# Substitutions in a nanobody against a bacterial ASCH domain-containing protein

An isoleucine on one strand of the target, a bacterial ASCH domain-containing protein, stands out for offering its backbone as a hydrogen-bond partner. Hydrophobic side chains lie nearby, with charged residues around them. The binder is a 123-residue nanobody (VHH).

Target sequence: MMIRSSPTRMRTSTASRPPDNISTPTMKPTTPPPAPFEDAVTFQFGDSPELADALLTLVLAGTKTATCGALHHFNDDEPVPRAGRRDVVLDGKGRPACVIETTSILIQRFDQVDEAFAVAEGEGPFPVWRDEHIAYFERNGGYAPDMLLVCERFRVVHIFDRQAS

Starting binder sequence: EVQLVESGGGLVQPGGSLRLSCAASGFTISDYGMSWVRQAPGKGLEWIGVIQEGDRAYYNPSLKSLVTISRDNSKNTLYLQMNSLRAEDTATYYCARGAVIIFEEGPGPDGIWGQGTTVTVSS

Computed backbone of the complex, before any changes:
């Protein structure tokens, strides 16, 4: 399952000026991230609550250590991350679940993604990765084999207790 | 051998413009994608943009209005034009060949990068 690594600002007006070719969903936590992460970028993996929970499970299990998003999905409110940035990952209900730290960024074409990166996304072998990401991009702003991706590797640096309401 | 050498950095006043150059040797730049990356003091590396084979350029959306990447294949040289510079644009600017792997403290082990040129935006 394909995920963009997109920071989400705390502002509710981030969707007022979408990019020319892409409308990126606004992501807001349903509960604020706890200290010291109150001001961190927040996001969900995927494009549905069910996908967000499934991909989060892979992250928490340590089998997903990479993610990518289409360059055309990023904007002033969801900028391309710098390595070293820490983001709060939300579960499918928008609750803070964990913090990831970006360890590397690779800007490349979709058709340049190699097997090692695809496997690091934790969703299966390379052909499964490719078919699922083509489908994801087709439903989210369009697919082309030469589209640019922002490919991140990351590590989990904190896991929240989600039993608090 | 393969080398990239950046130049054109220096002191510039806020609102000013600057063009950086990246001279390539040991390969033909028109055969590769070419990227610009920067690192502000105390910050991680930030991707600026890439010019692909066929001269289509793509930019970090947060910088798109400030920068233009071009190249002169006859001089084997990549350029970064920067306009309306502000203090936050103070950084060391690097060019790189192909897809760039960016770690917090530098390029990845497989990267072909220049040594960087420093731009200081200050009154």
């Amino acid at each position: 399952m394909m995920i963009r690594s997109s920071p989400t600002r705390m502002r509710t007006s981030t969707a007022s000026r979408p990019p020319d070719n892409i409308s990126t969903p606004t992501m807001k936590p349903t509960t604020p991230p706890p200290a010291p992460f109150e001001d961190a970028v927040t996001f969900q993996f995927g494009d549905s609550p069910e996908l967000a929970d499934a991909l989060l499970t892979l992250v928490l299990a340590g089998t997903k250590t990479a993610t990518c998003g289409a360059l055309h999905h990023f904007n002033d409110d969801e900028p391309v991350p710098r390595a070293g940035r820490r983001d709060v990952v939300l579960d499918g209900k928008g609750r803070p679940a964990c913090v990831i730290e970006t360890t590397s960024i690779l800007i490349q074409r979709f058709d340049q993604v190699d097997e090692a990166f695809a496997v690091a996304e934790g969703e299966g072998p390379f052909p499964v990765w490719r078919d699922e990401h083509i489908a994801y991009f087709e439903r989210n702003g369009g697919y082309a084999p030469d589209m640019l991706l922002v490919c991140e590797r990351f590590r989990v640096v904190h896991i929240f207790d989600r039993q608090a309401s | 051998e393969v080398q990239l050498v950046e130049s054109g950095g220096g002191l510039v006043q806020p609102g000013g413009s600057l063009r950086l150059s990246c001279a390539a040797s040991g390969f033909t730049i028109s055969d590769y994608g070419m990227s610009w990356v920067r690192q502000a003091p105390g910050k991680g590396l930030e991707w600026i943009g890439v010019i692909q084979e066929g001269d289509r350029a793509y930019y970090n959306p947060s910088l798109k209005s400030l920068v233009t990447i071009s190249r002169d294949n006859s001089k084997n040289t990549l350029y970064l034009q920067m306009n309306s510079l502000r203090a936050e644009d103070t950084a060391t600017y690097y060019c790189a060949r192909g897809a760039v792997i960016i770690f917090e403290e530098g390029p990845g082990p497989d990267g072909i990068w220049g040594q960087g040129t420093t731009v200081t935006v200050s009154s």

All structures and binding outcomes here come from computational prediction, not measurement. Numbering is sequential along each chain and follows no antibody scheme.

In the starting design, binder I102 in CDR3 makes the backbone hydrogen bond with that isoleucine, target I105. In the binder framework, E46 forms a salt bridge with target R82, W47 rests against target L71 and I107, N60 meets target V80, and P61 meets target F74 and N75. Each trial modifies the baseline, the best design up to that point.

## Trial 1: Y58V and A99H

Binder Y58 in CDR2 lies against target L148, while A99 in CDR3 grazes target L106, I107 and Q108. The binder with Y58V and A99H is predicted to underperform the baseline by a wide margin. No reliable bound arrangement emerges, so contacts offer no explanation. Losing the aromatic ring or crowding position 99 could be responsible, and neither substitution is kept.

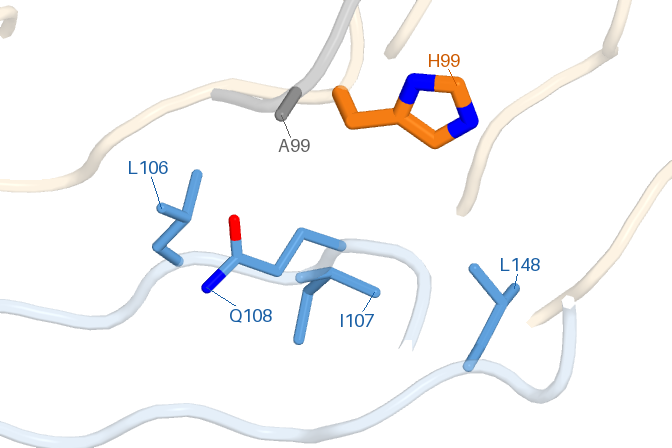
Binder A99H near target L106, I107, Q108 and L148, with the old side chain in gray, the new one in orange and target residues in blue. Dashes in these pictures mark polar contacts in a single prediction; the discussion ignores those that don't recur across predictions.

## Trial 2: A99K and I102L

In CDR3, the small A99 only brushes target L106 to Q108, and I102 bonds to the backbone of target I105. With A99K and I102L, the modelled binder appears to bind the target far more tightly, and it becomes the baseline. K99 leans on target L106 and hydrogen-bonds to Q108, while L102 keeps the backbone bond and also nestles against target I105. Fuller coverage of the strand probably helps, though the two contributions cannot be separated.

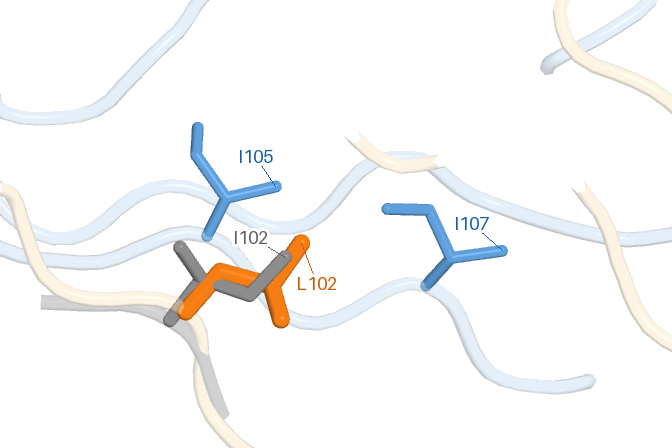
Binder I102L with target I105 and I107.

## Trial 3: G54D, L102I and F103T

Binder G54 in CDR2 has no persistent partner, L102 engages target I105, and F103 lies against target S104. Carrying G54D, L102I and F103T, the binder is improved in predicted binding, and all three enter the baseline.

D54 stays free of the target, and the restored I102 retains only the backbone bond. Binder T103 lightly touches target A83, T103 and S104. Its neighbour E104 gains contact with target E101 and T103, including a backbone hydrogen bond to the latter. A small, strand-favoring threonine may help CDR3 settle along the target, but its effect is not isolated.

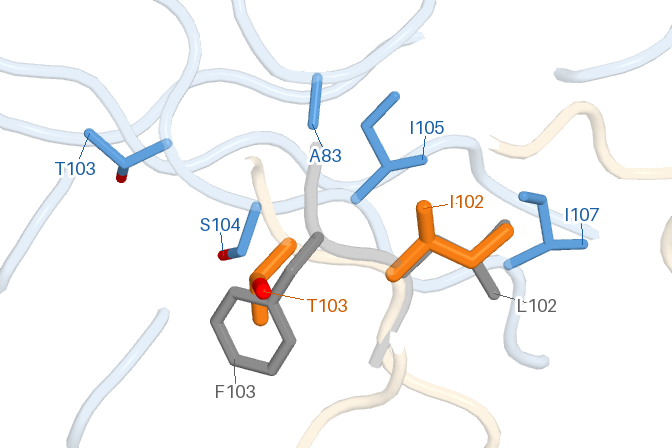
Binder L102I and F103T with target A83, T103, S104, I105 and I107.

## Trial 4: Y59E and I102V

Binder Y59 in CDR2 skims target L71, and I102 pairs with target I105. Under Y59E and I102V, computed binding is much worse, so the baseline stands. E59 makes no lasting contact. V102 preserves its backbone bond, but binder E104 loses its packing with target E101 and T103 and its backbone bond, and binder R38 approaches the like-charged target R82. Both substitutions remove nonpolar bulk, which may alter how the binder sits.

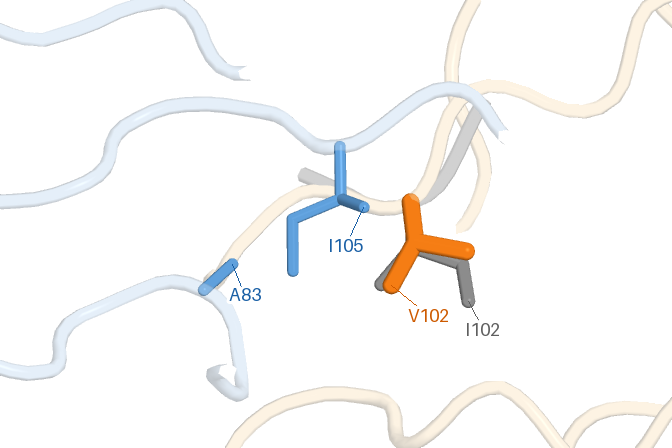
Binder I102V with target A83 and I105.

## Trial 5: Y59I, V100F and T103M

All three binder residues make glancing contacts: Y59 with target L71, V100 in CDR3 with target I105 and L106, and T103 with target A83, T103 and S104. The binder with Y59I, V100F and T103M is expected to fall far short of the baseline and is set aside. I59 loses touch with the target, while F100 and M103 remain marginal. Binder I101 comes away from target L106, and E104 loses its backbone bond. The larger side chains may distort CDR3, although removing Y59 could also matter.

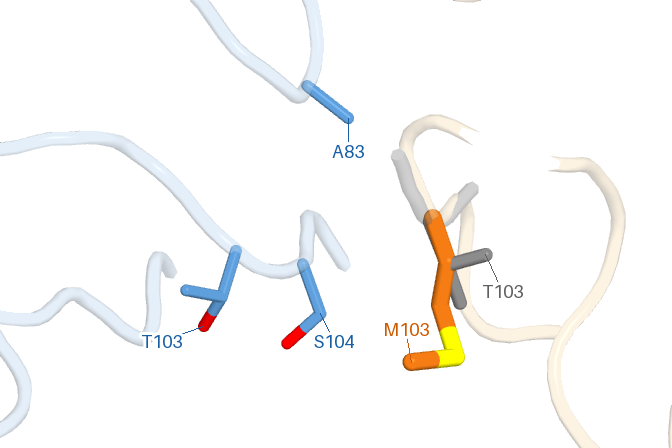
Binder T103M with target A83, T103 and S104.

## Trial 6: E104V, E105D and P109G

Binder E104 contacts target A83, G84, E101 and T103, bonds to the backbone of that threonine, and forms a salt bridge with target R155. E105 and P109, also in CDR3, have no regular partners. With E104V, E105D and P109G, the modelled binder appears to bind about as tightly, and the baseline is retained. V104 keeps only target A83, and D105 and G109 remain unengaged. Relief of repulsion from target E101 may offset the lost interactions.

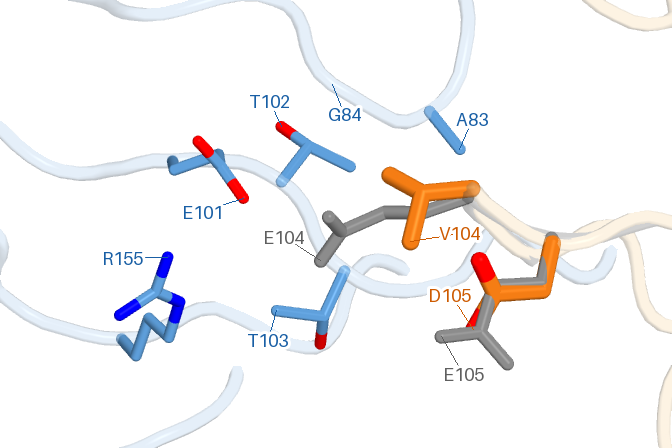
Binder E104V and E105D with target A83, G84, E101, T103 and R155.

## Trial 7: K99E

Binder K99 rests on target L106. Carrying K99E, the binder is essentially unchanged in predicted binding, and lysine stays. E99 still meets target L106, while binder R38 moves near target R82. Tolerance of a charge reversal suggests that the aliphatic stem common to both side chains matters more than the charged tip.

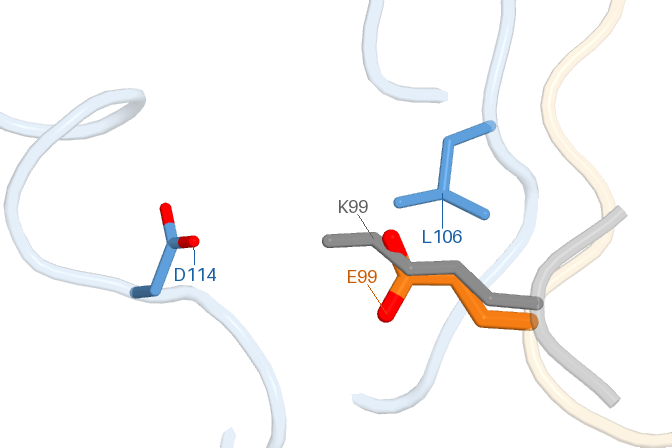
Binder K99E with target L106 and D114.

## Trial 8: R56E and E104V

Binder R56 in CDR2 forms a salt bridge with target D146, and E104 forms another with target R155 while lying close to target E101. Under R56E and E104V, computed binding is largely unaffected, and neither is adopted. E56 disengages, whereas V104 contacts target A83 and T103 and keeps the backbone bond. Both salt bridges seem dispensable, perhaps because surface ion pairs gain little over contact with water.

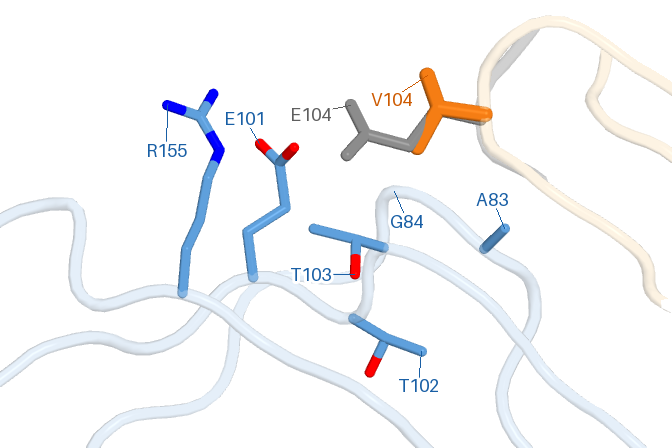
Binder E104V with target A83, E101, T103 and R155.

## Trial 9: Q52I and V100L

Binder Q52 in CDR2 grazes target R109 and L148, and V100 grazes target I105 and L106. The binder with Q52I and V100L is predicted to underperform the baseline severely and is dropped. I52 finds no stable partner, L100 remains peripheral, and binder E104 loses its backbone bond and its packing with target E101. Lost polarity at 52 or extra bulk at 100 may be the cause, but these modest contact changes do not explain so large a decline.

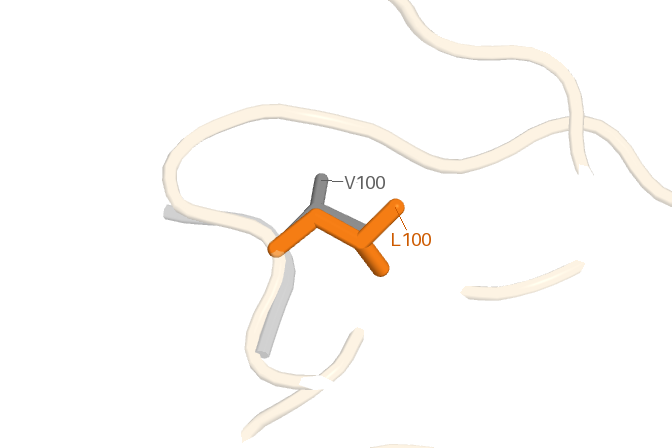
Binder V100L, with no target residue near enough to be drawn.

## Trial 10: I102H and T103M

Binder I102 holds the backbone bond to target I105, and binder T103 brushes target A83, T103 and S104. With I102H and T103M, the modelled binder appears to bind far less tightly, leaving the baseline in place. The complex is too uncertain for contacts to be assigned. Replacing adjacent β-branched residues, which favor an extended backbone, plausibly disrupts pairing with the target strand.

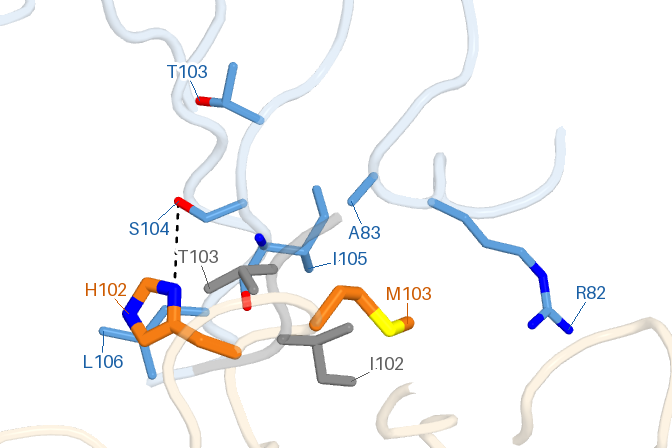
Binder I102H and T103M with target R82, A83 and T103 to L106.

## Trial 11: Q52I, Y58V and I101L

Binder Q52 skims target R109 and L148, Y58 lies against target L148, and I101 in CDR3 lies against target L106. Carrying Q52I, Y58V and I101L, the binder is greatly impaired in predicted binding, and none is kept.

The binder shifts on the target. I52 now presses on target R109 and L148, V58 moves to target L71 and I107, and L101 only brushes target I105. New polar links join binder E53 to target Q112 and binder D54 to target R109, but binder R56 also nears that arginine. Framework E46 and W47 lose their packing with target R82 and L71, respectively. The new contacts apparently cannot make up for the original fit.

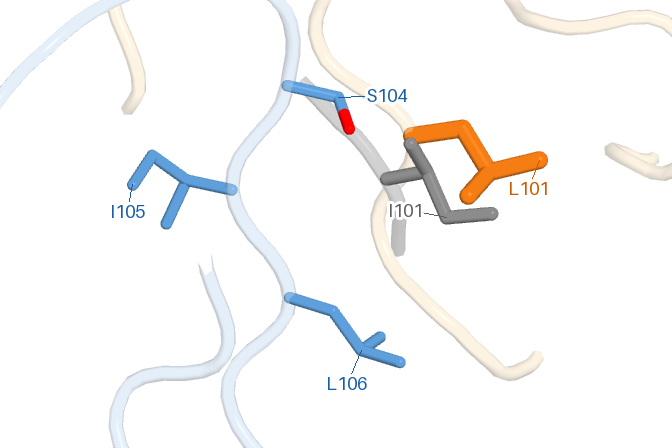
Binder I101L with target S104, I105 and L106.

## Trial 12: Q52R

Binder Q52 sits at the fringe of target R109 and L148. Under Q52R, computed binding is about the same, and glutamine remains. R52 forms a salt bridge with target D146 and hydrogen-bonds to its backbone, but also lies near the positive target R109. Attraction and repulsion may roughly cancel.

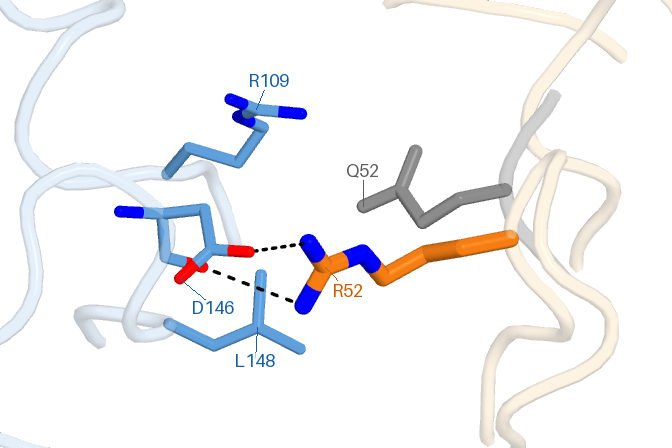
Binder Q52R with target R109, D146 and L148.

## Trial 13: E104H

Binder E104 spans target A83, G84, E101, T103 and R155. The binder with E104H is expected to roughly match the baseline, which is retained. H104 lies against target A83 and G84 without the salt bridge or backbone bond. As with valine, keeping contact with target A83 while removing a negative charge near target E101 may suffice. Binder E53 also gains a salt bridge with target R109, which could compensate.

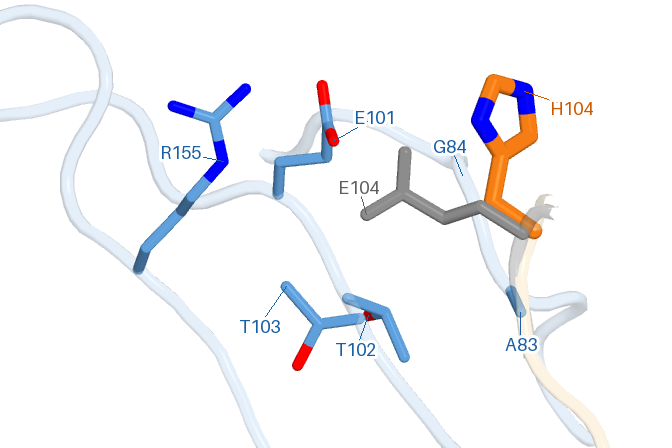
Binder E104H with target A83, G84, E101, T103 and R155.

## Trial 14: K99E and E104V

Binder K99 leans on target L106, and E104 occupies the patch around target A83, T103 and R155. With K99E and E104V, the modelled binder appears to bind about as tightly, so the baseline stays. E99 only grazes target L106, Q108 and Q112, while V104 contacts target A83 and T103. Neither original charge seems essential, and even looser packing at 99 is tolerated.

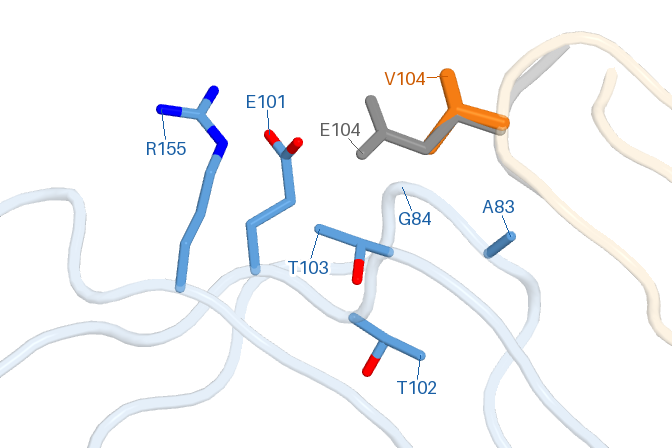
Binder E104V with target A83, G84, E101, T103 and R155.

## Trial 15: D55G

Binder D55 in CDR2 makes no sustained contact with the target. Carrying D55G, the binder is improved in predicted binding and becomes the baseline. G55 has no target partner either, so direct contacts do not explain the gain. Glycine may ease the CDR2 turn or reduce charge crowding beside binder E53 and D54.

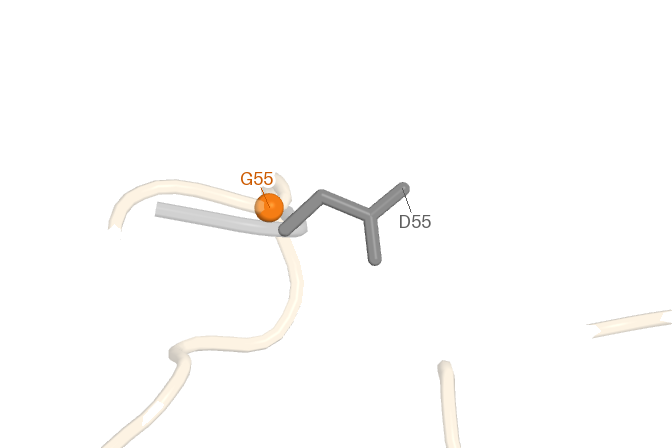
Binder D55G, with no target residue within drawing range.

## The design with G54D, D55G, A99K and F103T

The highest-ranked variant carries these four substitutions and is predicted to bind far better than the starting design.

Final binder sequence: EVQLVESGGGLVQPGGSLRLSCAASGFTISDYGMSWVRQAPGKGLEWIGVIQEDGRAYYNPSLKSLVTISRDNSKNTLYLQMNSLRAEDTATYYCARGKVIITEEGPGPDGIWGQGTTVTVSS

Its confidently modelled interface includes backbone bonds from binder I102 and E104 to target I105 and T103. Salt bridges join binder E46, E53, R56, K99 and E104 to target R82, R109, D146, D114 and R155, respectively.

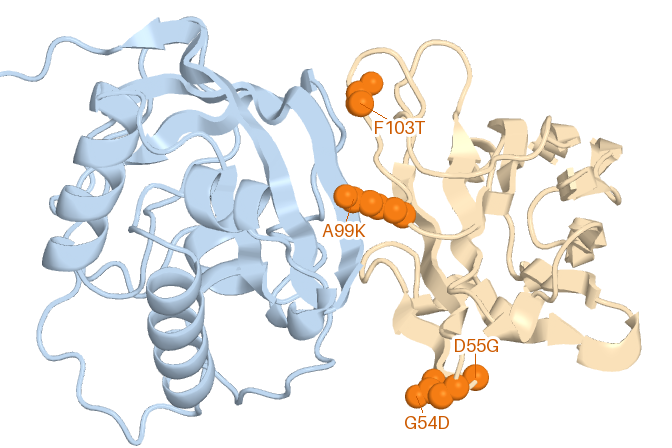
The whole final complex, with the target in pale blue, the binder in pale orange and side chains that differ from the start as orange spheres.

## What the target wants from a binder

The predictions favor a CDR3 that pairs with the target strand around I105, supported by hydrophobic contacts from binder I101 to target L106, Y58 to target L148, and W47 to target L71 and I107. Framework E46, N60 and P61 cover target R82, V80 and F74. Favored binders have isoleucine or leucine at 102, threonine at 103 and glycine at 55, although only the glycine's benefit is shown in isolation.

Individual salt bridges appear less important. Binder position 99 accepts a long side chain of either charge, 104 accepts glutamate, valine or histidine, and 52 accepts glutamine or arginine.

The predictions disfavor variants that replace binder Y58, Y59 or I101, enlarge V100, or place isoleucine at 52, valine or histidine at 102, or methionine at 103. Each of these occurs only alongside other substitutions, so the caution applies most firmly to the combinations.